Nanobody edits against Entamoeba proteasome assembly chaperone 3

The nanobody covers a surface of Entamoeba proteasome assembly chaperone 3 made up of a long helix near the C-terminus, the end of a second helix, and neighbouring strands and loops. All structures and binding effects described here come from structure prediction, not from laboratory measurement.

Target sequence: MASTKPSYSLIKGTEKQYTITTTISSDHLINVSITQYSDTQTMLICLSDCGCFSQWVVCTQTSTELRFGKSNSQNPFPTALSRQLFSLLGGVETLIVAIGIRNPSPEKLKLIASSIQRVLSSALHDISQQLPHLN

Starting nanobody: QVQLVESGGGLVQPGGSLRLSCAASGFTFSDYMMYWVRQPPGKGLEWVSGINVNSELRIYADSVEGRFTIIRDNDKKMVYLQMTSLKTEDTAVYYCAKGKSPGWFLSFEYEGQGTQVTVSS

Backbone model:
């Protein structure tokens, strides 16, 4: 059976930040938080299926740095996921990814990336309802 | 002074195709996400599509997924909306919009007069 689609909820933040929270179904439920800081080109993505974070990655146009936790050439999940999310978002100057994912895999990486794309589309749809009426 | 000038609208039969264009000036175009929104007759604005600065992320409303394609050209400071398989429900004034701040930003604003698309048999 294919993975269930992520559930979605939107929490509108203050004028300095905007936060989306959701969950992704995999072998464990993954809690997702996406925060944009409106006065910088910085985004924070938090991903956890265990209630904690074991890796912290910082991405810029020119670098991907694992600031906390382990990654290696045979299992590069934290840096690979973070770089793919950075590319997907485009236009952010700095992306910070906090990760606490059990049993990492390329399949989970693809699921997380596609789920985040879907959540962003839904958030944009909801925000379009707040544009002023032109008539 | 930000300017967004939409064009390419017209009258078309259901199942037809149109390509909308948006010429942008007055800001650093390549720094901003760009969007298409539309206003159907007698209704409020409805988000249609968005594209990030490097075209890696192209996002569509469910009602247009698979039928519309958003395209940007940073060198020419242009955004396009390629529309195919048009339906009468796609009848609206279409507006180009830019993000309120550089980079990834969930809020947007529009400036132009829009371009009318009418899908009618």
């Amino acid at each position: 059976m294919a993975s269930t689609k992520p559930s979605y909820s939107l929490i509108k933040g203050t004028e300095k930040q905007y936060t989306i929270t959701t969950t992704i179904s995999s072998d464990h439920l993954i809690n997702v938080s996406i925060t944009q800081y409106s006065d910088t080109q910085t985004m924070l993505i938090c991903l956890s299926d265990c209630g904690c974070f074991s890796q912290w990655v910082v991405c810029t146009q020119t670098s991907t740095e694992l600031r906390f936790g382990k990654s290696n050439s045979q299992n590069p999940f934290p840096t690979a996921l973070s770089r793919q999310l950075f590319s997907l978002l485009g236009g952010v100057e700095t992306l910070i990814v906090a990760i606490g994912i059990r049993n990492p895999s390329p399949e989970k990486l693809k699921l997380i990336a596609s789920s985040i794309q879907r959540v962003l589309s839904s958030a944009l749809h909801d925000i379009s309802q707040q544009l002023p009426h032109l008539n | 002074q930000v300017q967004l000038v939409e064009s390419g609208g017209g009258l078309v039969q259901p199942g037809g195709s149109l390509r909308l264009s948006c010429a942008a000036s007055g800001f650093t175009f390549s720094d901003y996400m760009m969007y298409w929104v539309r206003q159907p007759p007698g209704k409020g604005l409805e988000w249609v599509s968005g594209i990030n600065v490097n075209s890696e992320l192209r996002i569509y409303a469910d009602s247009v997924e698979g039928r519309f394609t958003i395209i940007r050209d940073n060198d020419k400071k242009m955004v396009y909306l390629q529309m195919t398989s048009l339906k009468t429900e796609d009848t609206a004034v279409y507006y180009c919009a830019k993000g309120k701040s550089p980079g990834w930003f969930l809020s947007f604003e529009y400036e132009g007069q829009g371009t009318q698309v009418t899908v009618s048999s």

Residues are numbered sequentially along each chain, not by an antibody scheme. Each mutant is made from, and compared with, the best design so far, called the template.

1. What does Y35→P do to the nanobody? The mutant is predicted to bind worse. Tyrosine rests against L124 on the target's long helix, whereas with proline the complex cannot be placed reliably. Proline removes the aromatic ring and a backbone NH, so it may both lose the contact and disturb the binder's strand. Y35 stays.

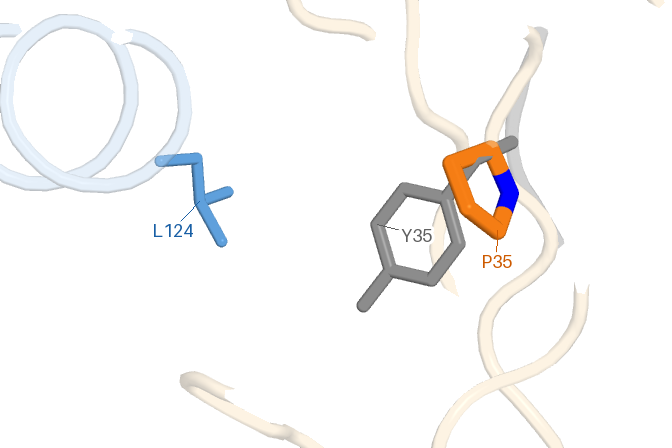
Y35→P beside target L124, with the old side chain gray, the new one orange and the target blue. The close-ups each come from a single predicted structure, whose polar contacts are dashed; the text follows the consensus of the predictions, so the two can differ.

2. How does Y35→L compare? Predicted binding is again worse than the template's, and no dependable arrangement emerges. Leucine is hydrophobic and suits a strand, which suggests that tyrosine's reach or flat shape matters beside target L124. The edit is dropped.

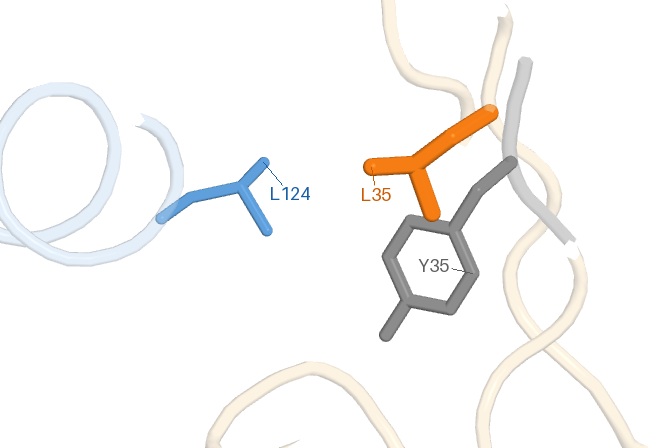
Y35→L beside target L124.

3. What follows from the charge reversal E56→K? This mutant is predicted to bind better. Glutamate only grazes S87 and L88 at the end of the target's second helix, while lysine hydrogen-bonds to S87 and lies against L88. A hydrocarbon stem tipped with a hydrogen-bond donor plausibly suits that pair. The binder also shifts, its N54 gaining a hydrogen bond to the target S87 backbone and its L45 leaving target L131. K56 joins the template.

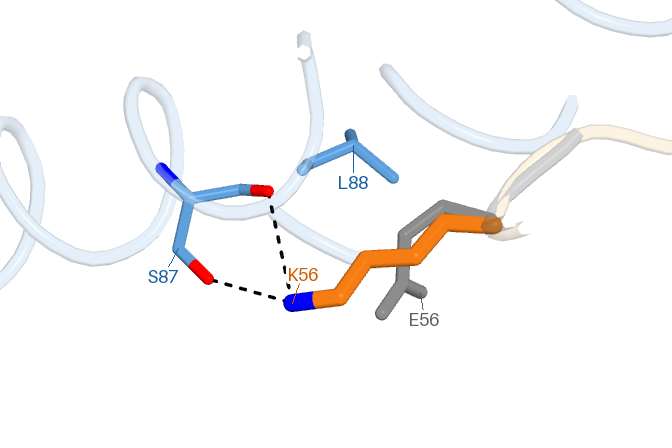
E56→K with target S87 and L88, the old binder laid onto the new pose.

4. Does F105→E change anything? Predicted binding stays about the same. In this template phenylalanine leans on target K16 and S38, and glutamate merely brushes Q36. Elsewhere, binder D62 trades a hydrogen bond to target H125 for a salt bridge with target K5. The ring probably contributes little among these polar neighbours. The template keeps F105.

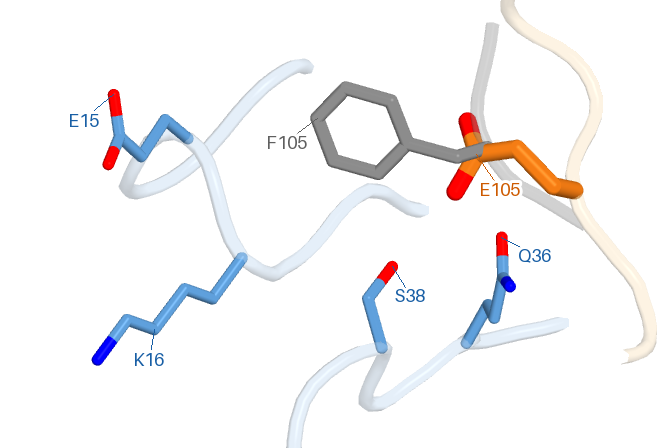
F105→E with target E15, K16, Q36 and S38.

5. Where does K100→H leave the design? It is predicted to bind worse. Lysine makes marginal contact with target E15, histidine finds no lasting partner, and binder D62 loses its hydrogen bond to target H125. Losing a positive charge near E15 may matter, but such thin contacts explain the result poorly. K100 is retained.

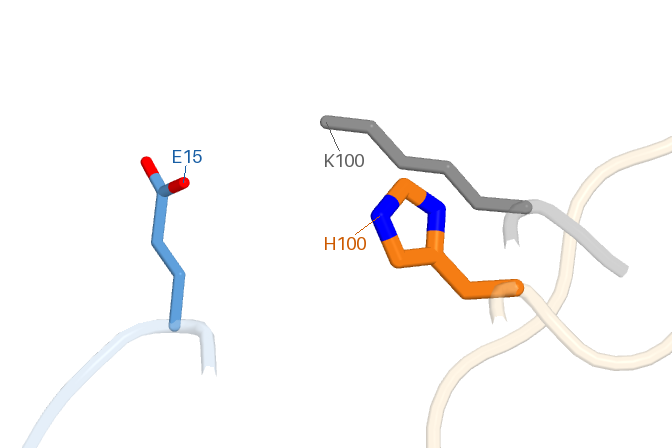
K100→H near target E15.

6. What happens with W104→V? The mutant is predicted to bind far better. Tryptophan spreads across target Q36, L89, L120 and L124, with a backbone hydrogen bond to Y18, whereas valine touches just S38. The binder settles differently: its L45 gains a backbone hydrogen bond to target Q129 and regains L131, and its F105 now lies against target M43, L89 and V92. Despite its many contacts, the bulky ring may have held the rest of the interface in a poorer fit. V104 is carried forward.

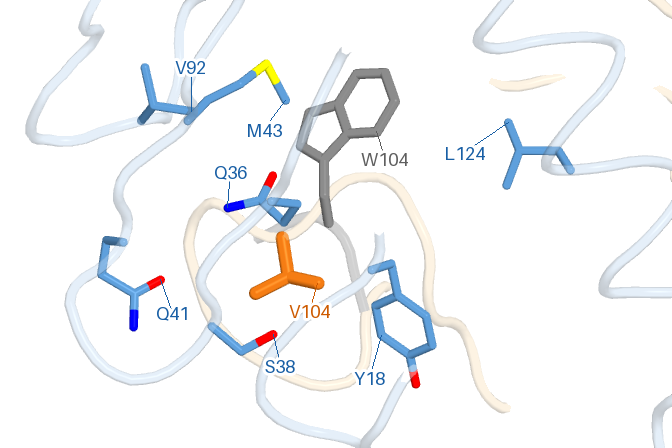
W104→V with target Y18, Q36, S38, Q41, M43, V92 and L124.

7. How does N52→F fare? Far worse binding is predicted. Asparagine hydrogen-bonds to the backbone of target L88 and G90, where the second helix runs into a loop. With phenylalanine, the binder has no trustworthy placement. The ring cannot donate hydrogen bonds to exposed carbonyls and probably crowds them as well. N52 remains.

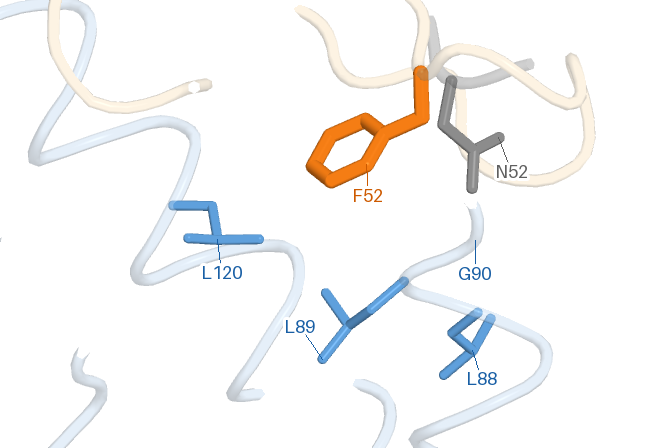
N52→F with target L88, L89, G90 and L120.

8. What is the effect of F105→I? This mutant is predicted to bind better. Isoleucine keeps phenylalanine's contacts with target M43, L89 and V92, and binder residues 105 and 106 both gain backbone hydrogen bonds to Q36 on a target strand. Binder Y60 gains another to target S121. The smaller hydrophobic side chain seems to fill the patch while letting the loop lie closer. I105 enters the template.

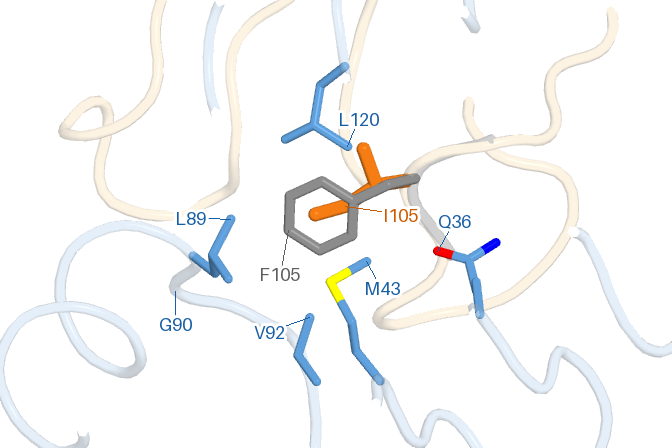
F105→I with target Q36, M43, L89, G90, V92 and L120.

9. What about L106→H, one position along? It is predicted to bind far worse. Leucine bridges the target's strands (Y18, Q36) and long helix (L120, L124, I127), and makes a backbone hydrogen bond to Q36. Histidine only skims Q36, and the binder moves, its Y35 leaving target L124 and its L45 leaving Q129 and L131. A polar ring is probably ill suited to this largely hydrophobic groove. The template is unchanged.

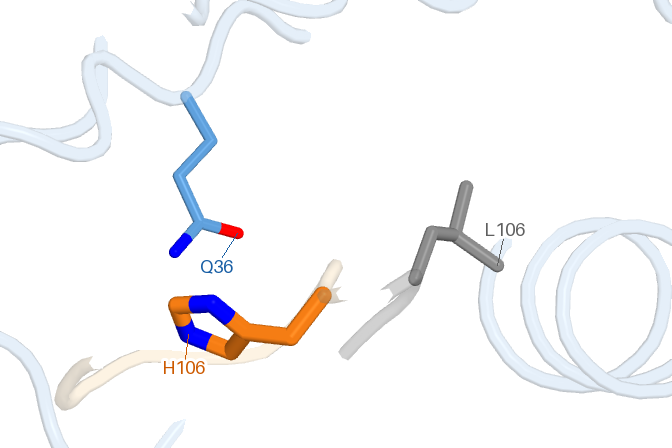
L106→H near target Q36, the old binder laid onto the new pose.

10. Which way does V104→E move the prediction? The mutant is predicted to bind worse. Valine sits against target Q36 and S38, and glutamate hydrogen-bonds to both. However, binder I105 loses target V92 and binder L106 loses target L124. The new bonds apparently do not repay the disturbed packing and the likely cost of partly burying a charge. V104 stays.

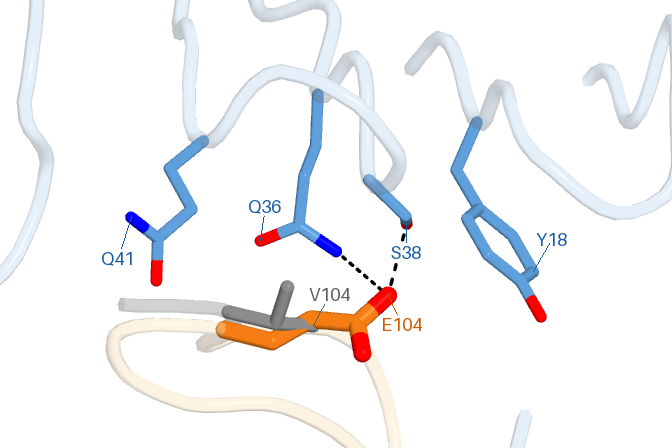
V104→E with target Y18, Q36, S38 and Q41.

11. What comes of I105→T? Predicted binding is far worse. Isoleucine covers target M43, L89 and V92, but the threonine mutant yields no reliable complex. Threonine keeps the β-branch while being shorter and polar, so branching alone appears insufficient for this patch. The edit is set aside.

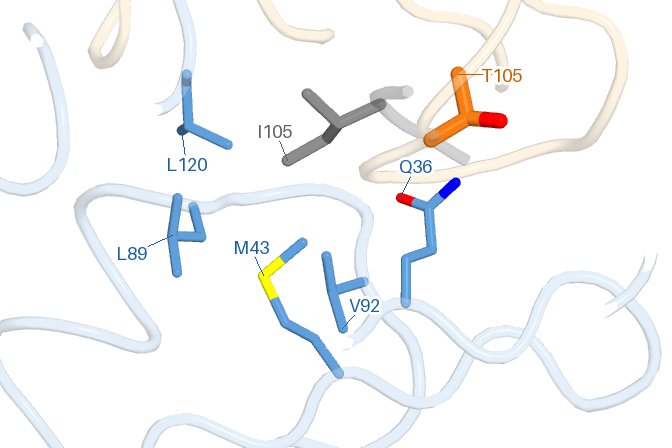
I105→T with target Q36, M43, L89, V92 and L120, the mutant laid onto the earlier design's pose.

12. And I105→S? This too is predicted to bind far worse. Serine gives up the hydrophobic patch and the backbone bond to target Q36, scarcely reaching target L124 as the binder shifts. Glutamate was tolerated here in mutant 4, but the position then faced polar residues. The need for a hydrophobic side chain seems to have arrived with the rearrangement in mutant 6. I105 is kept.

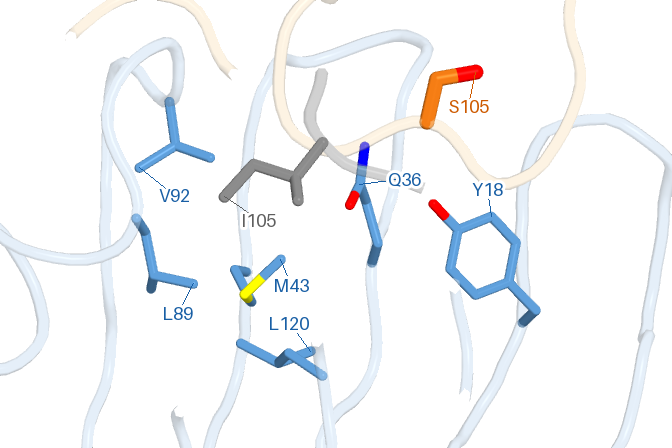
I105→S with target Y18, Q36, M43, L89, V92 and L120.

13. How does the design respond to L106→F? It is predicted to bind far worse. Phenylalanine keeps target Y18, L120 and I127 and adds I20 and A123, but loses L124 and the backbone bond to Q36. Binder G103 bonds to Q36 instead, while binder I105 comes off target M43 and V92. Taken with histidine, this suggests that the groove selects for leucine's shape as well as its hydrophobicity. L106 remains.

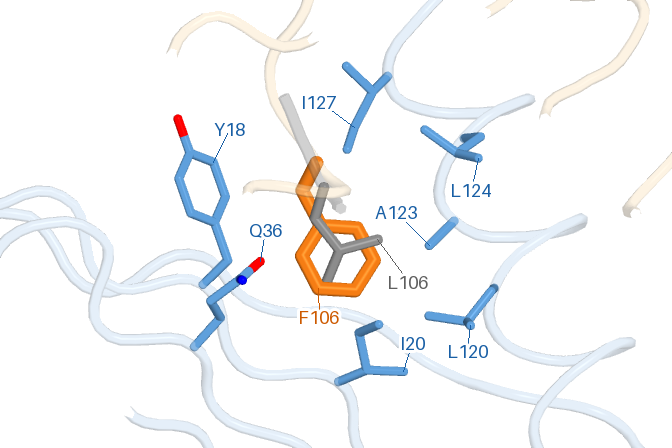
L106→F with target Y18, I20, Q36, L120, A123, L124 and I127.

14. Does R58→K matter? Predicted binding is essentially unchanged. Both side chains only graze target Q117, although binder I59 loses its contact with target L120. A swap that preserves charge at the rim presumably has little to disturb. The template keeps R58.

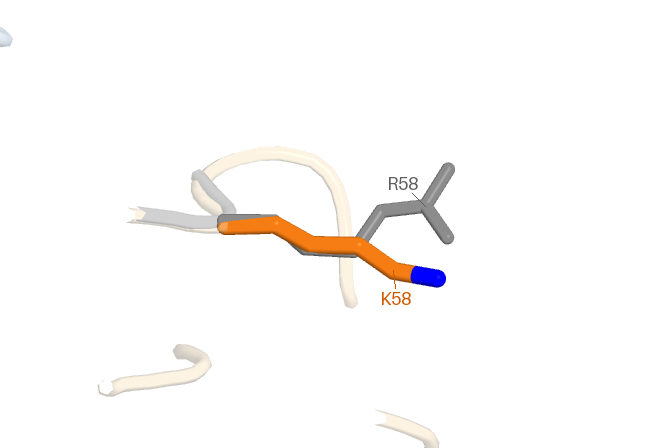
R58→K, with no target residue close enough to be drawn.

15. What does the isomer swap L57→I bring? The mutant is predicted to bind worse. Leucine spans both target helices through L88, Q117 and L120, and isoleucine exchanges L120 for L89. Binder N52 moves a hydrogen bond from the backbone of target G90 to L89, and binder I105 loses target M43 and V92. Branching nearer the backbone may unsettle these neighbouring contacts. L57 stays.

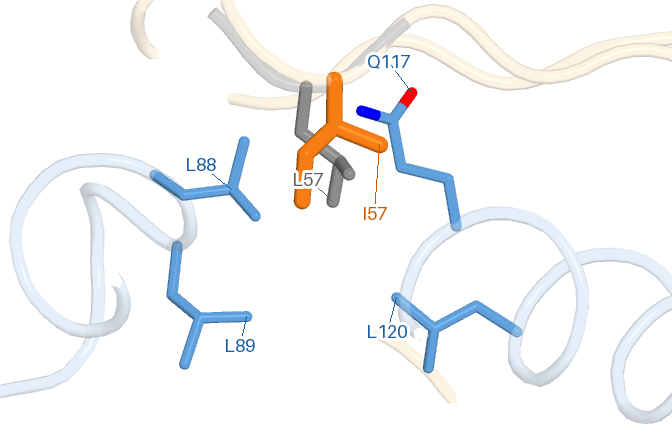
L57→I with target L88, L89, Q117 and L120.

16. How does F108→P turn out? Worse binding is predicted. Phenylalanine lies along target L124, S128 and L131, whereas proline reaches only L124. Binder L45 also loses its backbone bond to target Q129, and binder W47 leaves target H125. The large ring probably helps seat the binder on the end of the long helix, and proline may also strain the loop. F108 is retained.

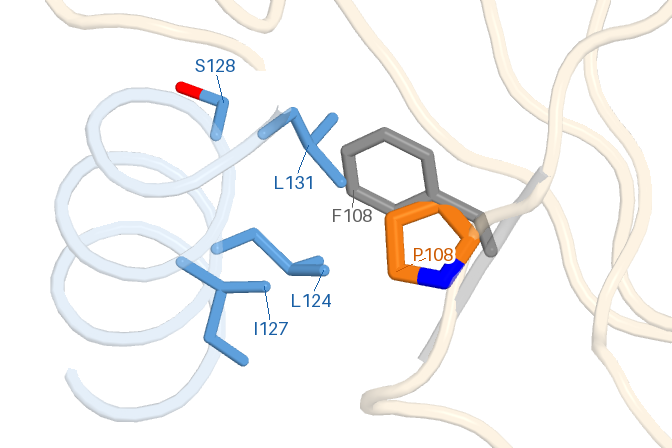
F108→P with target L124, I127, S128 and L131.

The best design in the series carries E56→K + W104→V + F105→I and is predicted to bind far better than the start, with a confidently modelled interface.

Final nanobody: QVQLVESGGGLVQPGGSLRLSCAASGFTFSDYMMYWVRQPPGKGLEWVSGINVNSKLRIYADSVEGRFTIIRDNDKKMVYLQMTSLKTEDTAVYYCAKGKSPGVILSFEYEGQGTQVTVSS

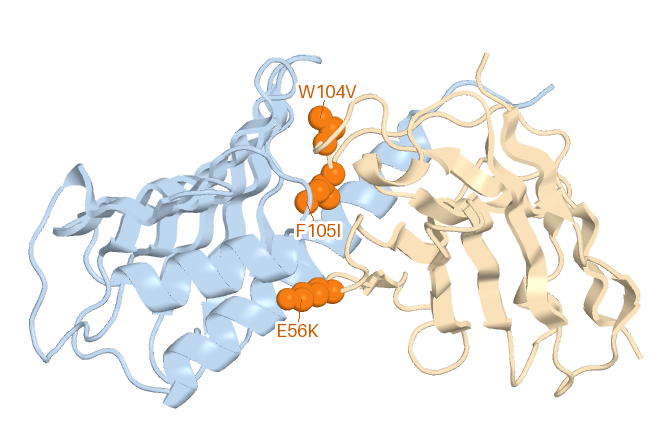
The whole final complex, with the target pale blue, the binder pale orange and the side chains that differ from the start as orange spheres.

Against this target, the predictions favor compact aliphatic side chains in the binder's long loop: V104 beside target Q36 and S38, I105 on target M43, L89 and V92, and L106 between the strands and the long helix. In this arrangement the loop's backbone hydrogen-bonds to target Q36. They also favor aromatic Y35 and F108 on the binder, both against target L124. Around the end of the second helix, they favor binder N52 bonding to the target's backbone, K56 reaching target S87, and L57 bridging the helices. Lysine is preferred to histidine at binder position 100 for unclear reasons, while 58 accepts arginine or lysine.

The predictions argue against tryptophan or glutamate at binder position 104, small polar residues at 105 once it faces the hydrophobic patch, and the rings tried at 52 and 106. They likewise disfavor proline at 35 or 108, leucine at 35 and isoleucine at 57. Extra contacts at one position appear to be of little use when they pull its neighbours out of place.